The binder covers a mostly helical surface of a lysozyme from Rhodospirillaceae, where a stretch rich in small and nonpolar residues is flanked by several arginines. All structures and outcomes described here are computed predictions, plausible but untested by experiment.

Target sequence: MTLEPLLAHIREAEGYSATPYRCPAGKLTIGYGTNIEWLDREEAEWLLRHRLEKAVAEVHRRWPWADRLTEARRSALYDMAYNMGVPGLSNFRKMLAALEVGDYQTAAAEAKDSRWYRQVGRRAVRLVSMIGEG

Starting minibinder, 64 residues: MTIKEVAEILIDYYDSQGVEADNFSELLNAITWTDWDVDGIDSDDYTDAELESIAREYWDLKNS

In silico complex, binder last:
Amino acid sequence: MTLEPLLAHIREAEGYSATPYRCPAGKLTIGYGTNIEWLDREEAEWLLRHRLEKAVAEVHRRWPWADRLTEARRSALYDMAYNMGVPGLSNFRKMLAALEVGDYQTAAAEAKDSRWYRQVGRRAVRLVSMIGEG
Amino acid sequence: MTIKEVAEILIDYYDSQGVEADNFSELLNAITWTDWDVDGIDSDDYTDAELESIAREYWDLKNS
């Protein structure tokens, strides 16, 4: 049993929206007619895993040397990519250059010297510690 | 320098670096949550509202 014909019909009938809108019944809606005023835990878990896996893949595609980092340092990069996206992570040029050559104290210092660090709080403190101490 | 001109410069820069945002939220984060200094244009010289406008113009230009 395949659902592809029904999925194609639903995509066409609902249309795609990358941003929230209100359907005729007043429900907050996104994507292909998805009501987002309620998101059960199972769906939230799937979305988290899906987006994190995508972020991990993008980090390694963009910075293949990340394979050589410790688990802690890779995890910090993954978290940053999940949080801000790879384009935002790519702006940390000095941090990334230091990571590539194994200068982890410089990498941590450069991550700390940022608008992101000043705005995100305790999560950023932890991530910078993971980069430096790894 | 206009918002559009800034956006065009950033587009050229990120294209040259092989960096593309998959969606507007990623672009907005890159422009508003991080520090950047591109061709003498410094993110610190702009208000949050201006940075958001730059991100919107960037997105509109790339997707027009």

The first variant makes the binder changes Q17D and L51Y. Q17, in helix 1, has a backbone hydrogen bond with target R62, while L51, in helix 3, grazes target R115. The pair is expected to hurt. The variant cannot be placed reliably on the target, so no contacts explain the loss.

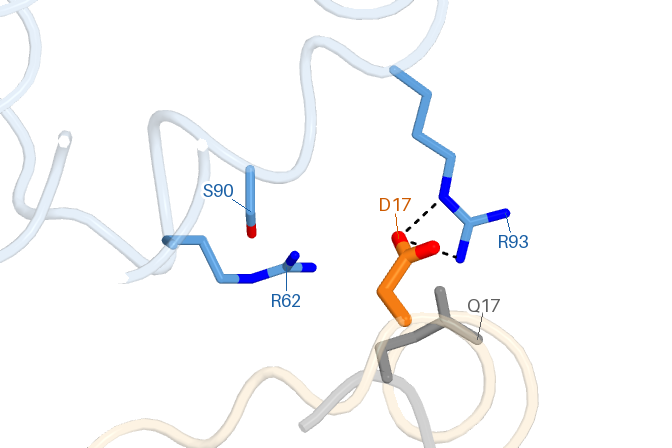
Q17D beside target R62, S90 and R93, with the old side chain gray, the new one orange and target residues blue. The close-ups each come from a single predicted structure, whose polar contacts are dashed; the discussion ignores those that don't recur across predictions.

E20V and D22E alter the loop after helix 1, where E20 brushes target P87 and D22 forms a salt bridge with target K54. They are predicted to be tolerated, without gain, and are not kept. V20 remains peripheral. The longer E22 retains the bridge but approaches target E58, whose like charge may offset any benefit.

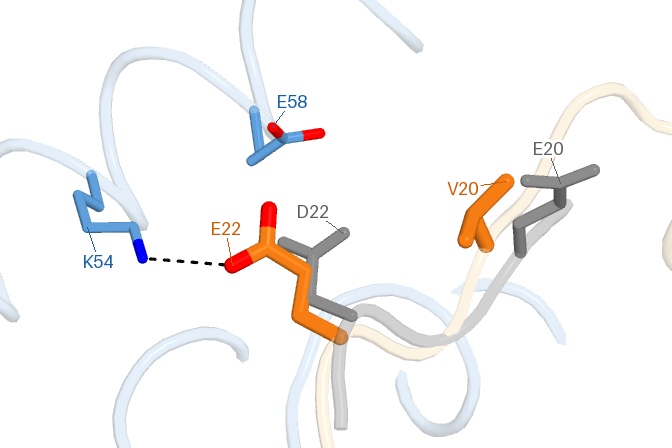
D22E and E20V, with target K54 and E58.

A30L is paired with D35T. A30, in helix 2, rests on target P87 and has a backbone hydrogen bond with target N91; D35 contacts target S114 and R115 and pairs with target R118. The calculation shows no clear preference, and the starting design stays. L30 lies against target G88 and N91, while T35 makes little contact. New contacts with target N83 and M84 may balance the lost salt bridges of binder D35 and D22.

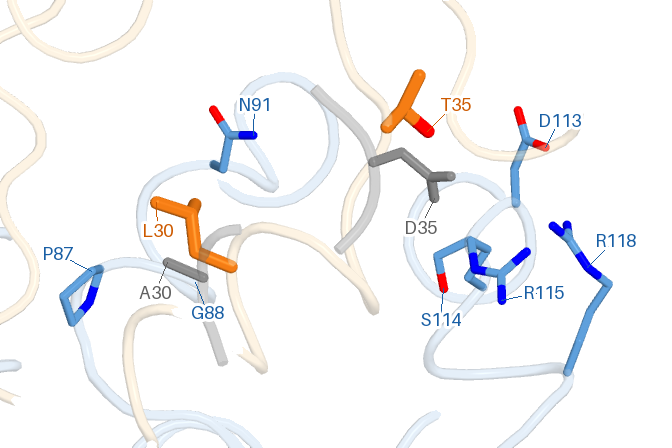
D35T and A30L, with target P87, G88, N91, R115 and R118.

N29D and D37N replace a helix 2 residue lying on target M84 and a loop residue skimming target R93. The predicted effect is neutral, so neither is retained. D29 makes only faint contact, perhaps offset by a backbone hydrogen bond between N37 and target R93.

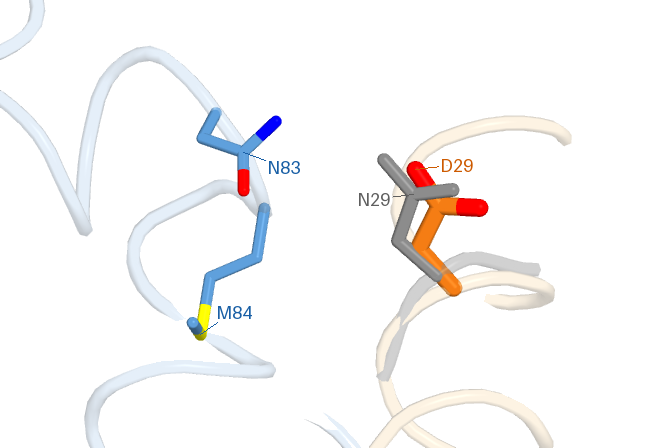
N29D, with target N83 and M84.

V19F comes with W33M. V19, in the loop, sits on target P87, and W33, in helix 2, bonds backbone to backbone with target W116. The result is a large predicted gain, and both changes are carried forward. F19 spreads over target R62, W63, V86, P87 and S90, and M33 preserves the backbone bond, which needs no particular side chain. Binder N23, E26 and N29 gain contacts with target R51, M84 and N83, respectively. Broader packing may be responsible, but neither change is isolated.

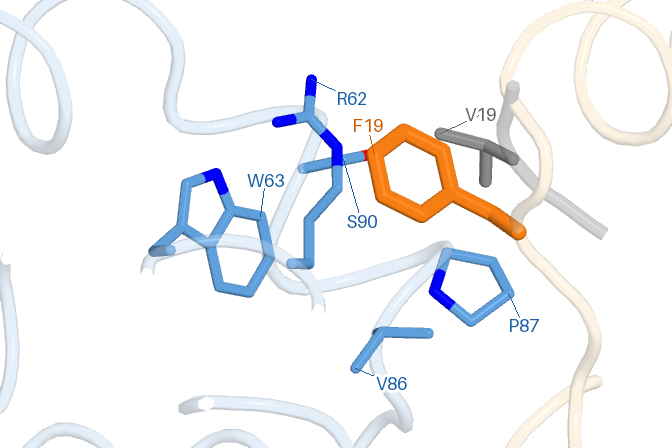
V19F, with target R62, W63, V86, P87 and S90.

On this background, N23A and N29T replace N23, which leans on target R51, and N29, which hydrogen-bonds to both the backbone and side chain of target N83. This variant is strongly disfavored by the calculation. A23 hardly reaches its partner, and T29 touches target N83 and M84 without those bonds, suggesting that its short, branched side chain cannot stand in for the amide.

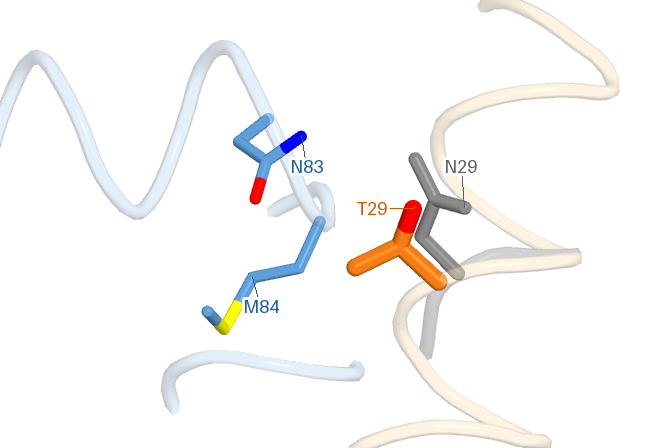
N29T, with target N83 and M84.

F19S and E20M exchange the ring spanning target R62 through to the V86 and P87 patch, and the glutamate at the edge of target P87. The variant is expected to be a much stronger binder and becomes the best design so far. S19 hydrogen-bonds to target R62 and contacts target V86, while M20 stays marginal. Binder Y14, Q17 and A21 gain contacts with target N91, R62 and P87, respectively. A small polar residue may let the loop settle closer, although M20 could also contribute.

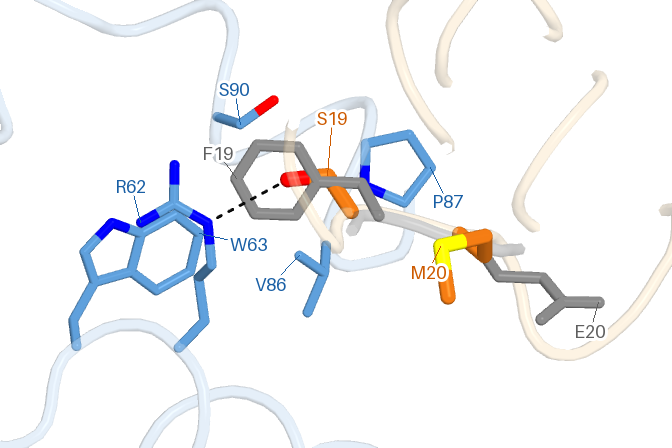
F19S and E20M, with target R62, W63, V86, P87 and S90.

W36F and S43A fall in the loop after helix 2. W36 lightly touches target N91, and S43 has a backbone hydrogen bond with target R115. Together they are predicted to be very damaging. F36 remains peripheral, and A43 rests against target R115 without the bond. That loss may matter, as may any support the tryptophan gives the binder's own fold.

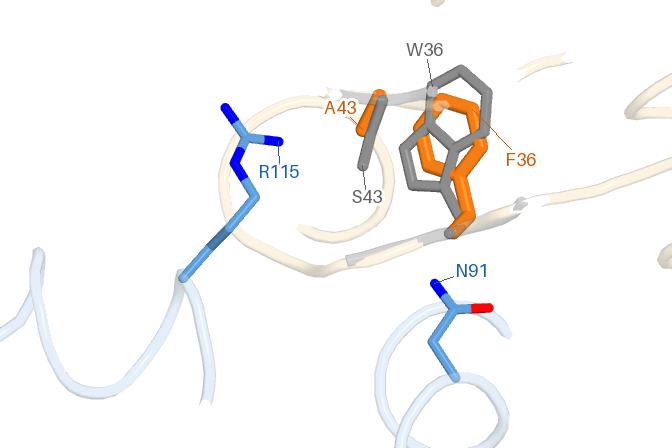
S43A and W36F, with target N91 and R115.

N23D is combined with D35T. N23 contacts target R51, while D35 lies against target R115 and bonds to its backbone. A large predicted loss follows. T35 keeps the bond, but D23 finds no stable partner despite the nearby arginine. Because D35T is tolerated in an earlier variant, position 23 is the likelier cause, though the backgrounds differ.

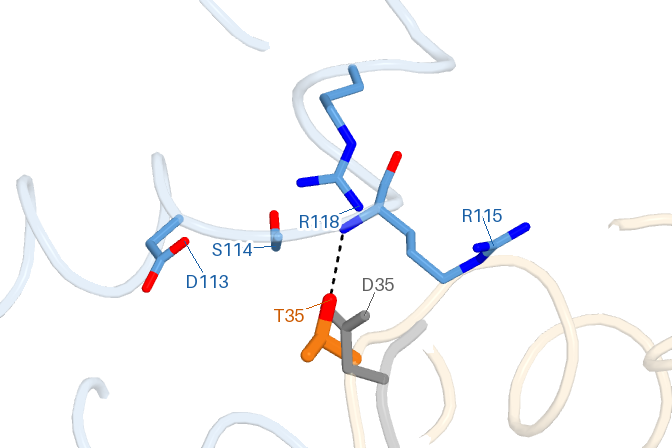
D35T, with target D113, S114, R115 and R118.

D22N and E26I remove two acidic groups: D22 lies on target K54 near target E58, and E26, in helix 2, covers target M84 and G85. They are expected to hurt considerably. N22 scarcely meets the lysine, and I26 keeps only the methionine contact. Branched isoleucine may fit this surface poorly, and any relief of charge repulsion appears insufficient.

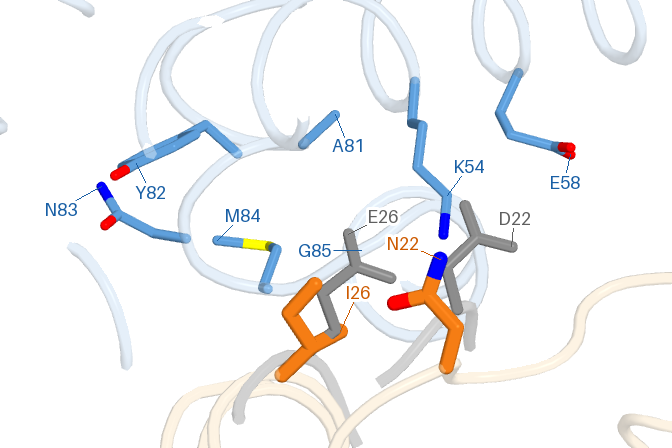
E26I and D22N, with target K54, E58, M84 and G85.

N23Q and E26W enlarge the residues facing target R51 and target M84 and G85, respectively. The calculation strongly disfavors the pair. Q23 makes only glancing contact, whereas W26 adds target K54 and A55 and a hydrogen bond to the backbone of target Y82. Binder Y14, Q17 and S19 all lose contacts, so the extra bulk may shift the binder.

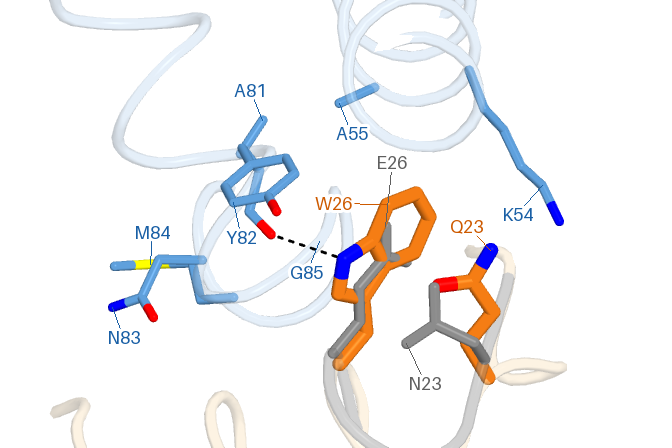
E26W and N23Q, with target K54, A55, Y82, M84 and G85.

Y14R accompanies S19T. Y14, in helix 1, lies over target P87 and N91 and hydrogen-bonds to the latter; S19 engages target R62 and V86. A much weaker binder is expected. R14 hydrogen-bonds to both of the tyrosine's partners but lacks its packing, and T19 loses the serine's bond. Polar contacts may not replace a flat ring, and the added methyl may crowd the loop.

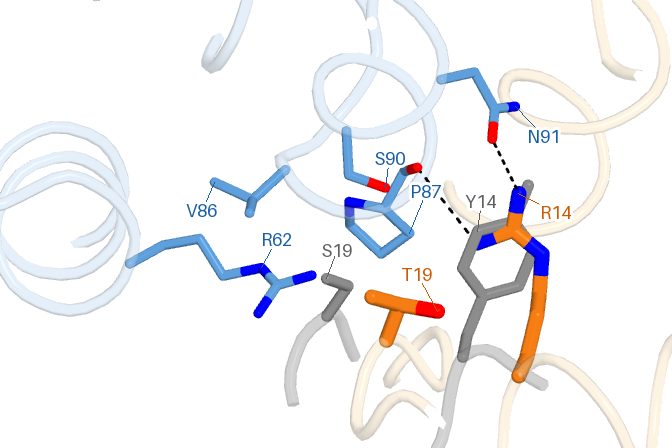
Y14R and S19T, with target R62, V86, P87, S90 and N91.

Y14D and N29E put acids in place of the ring on target P87 and N91 and the amide bonded to target N83. The predicted loss is large. No dependable bound structure emerges, so the contacts offer no explanation, although neither carboxylate can donate a hydrogen bond as the old side chains can.

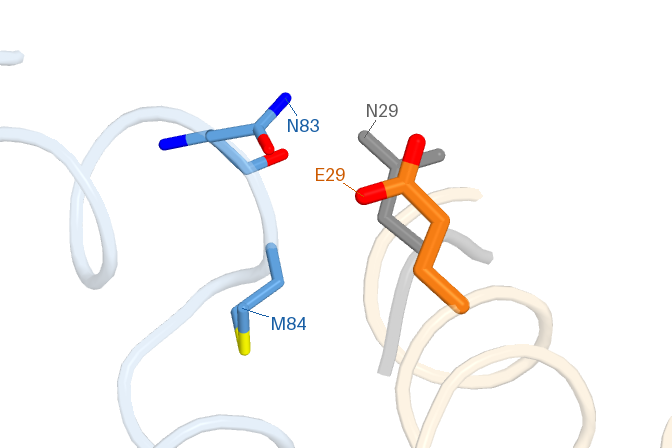
N29E, with target N83 and M84.

S19V and M33W restore two starting residues, replacing the serine at target R62 and V86 and the methionine backbone-bonded to target W116. This is predicted to be highly damaging. V19 returns to target P87, and W33 keeps the backbone bond and adds target V120, but binder Y14, Q17 and A21 lose contacts. Only E20M separates this variant from the start, so that change alone is unlikely to account for the earlier gains.

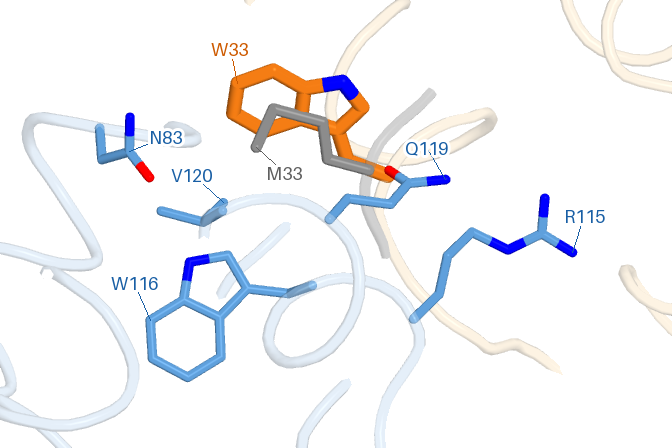
M33W, with target N83, R115, W116, Q119 and V120.

E26L is tested with T34G. E26 covers target M84 and G85, while T34, just past helix 2, nestles among target M84, G88 and F92 and hydrogen-bonds to target N91. The changes are expected to hurt greatly. L26 retains both contacts, but G34 has no side chain to fill the threonine's place. Lost packing and a looser loop are plausible causes, as is the missing charge at position 26.

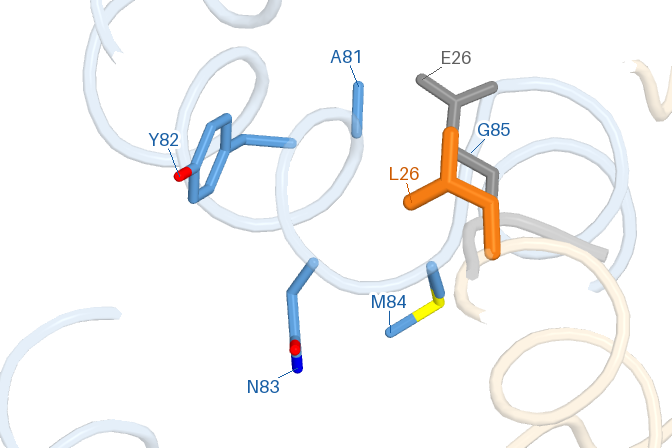
E26L, with target A81, Y82, N83, M84 and G85.

E26D and D44P shorten the glutamate on target M84 and G85 and replace a loop aspartate salt-bridged to target R115. The variant is heavily disfavored by the calculation. D26 meets target P87 instead, P44 cannot form the bridge, and binder Y14 loses its packing. Shorter reach, lost charge pairing or proline's backbone constraint could each be responsible.

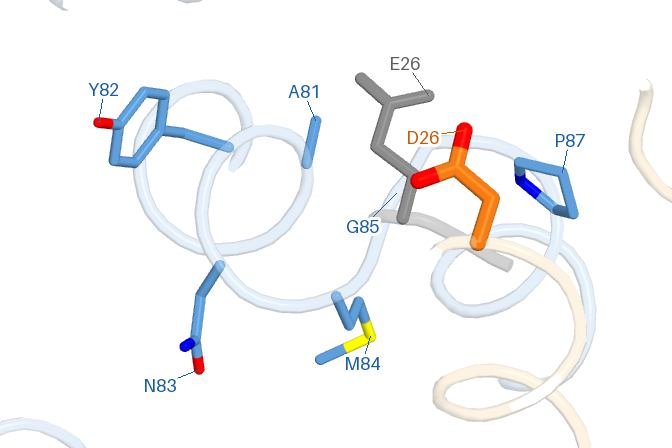
E26D, with target N83, M84, G85 and P87.

The best design overall carries V19S, E20M and W33M and is predicted to bind far better than the start, with a confidently modelled interface.

Final sequence: MTIKEVAEILIDYYDSQGSMADNFSELLNAITMTDWDVDGIDSDDYTDAELESIAREYWDLKNS

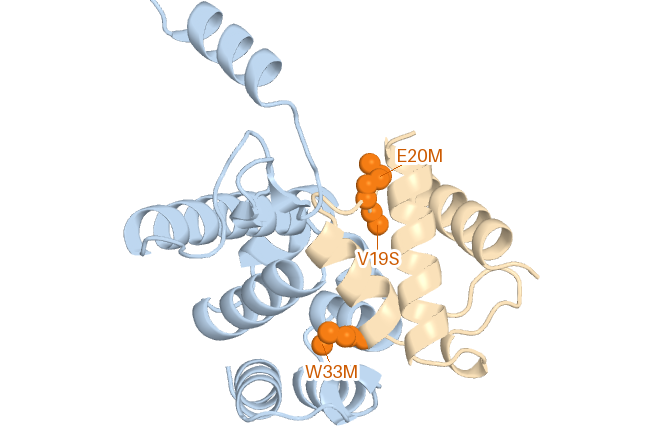
The final complex, with the target pale blue, the binder pale orange and side chains that differ from the start as orange spheres.

The predictions favor a binder that fits closely along target N83 to F92. On the binder, this means an aromatic Y14 over target P87 and N91, a glutamate at position 26 across target M84 and G85, an amide at 29 bonding to target N83, and a threonine at 34 that both packs and hydrogen-bonds. At the edges, they favor a small polar S19 at target R62, N23 against target R51, and D35, S43 and D44 around target R115. Binder position 33 bonds through its backbone, and methionine serves there.

The predictions disfavor variants with charged residues at binder position 14, branched residues in place of S19, replacements for N23 or E26, or glycine at 34. Added bulk that wins local contacts while loosening helix 1 and its loop also fares poorly. Because the changes come in pairs, each single-position preference remains an inference.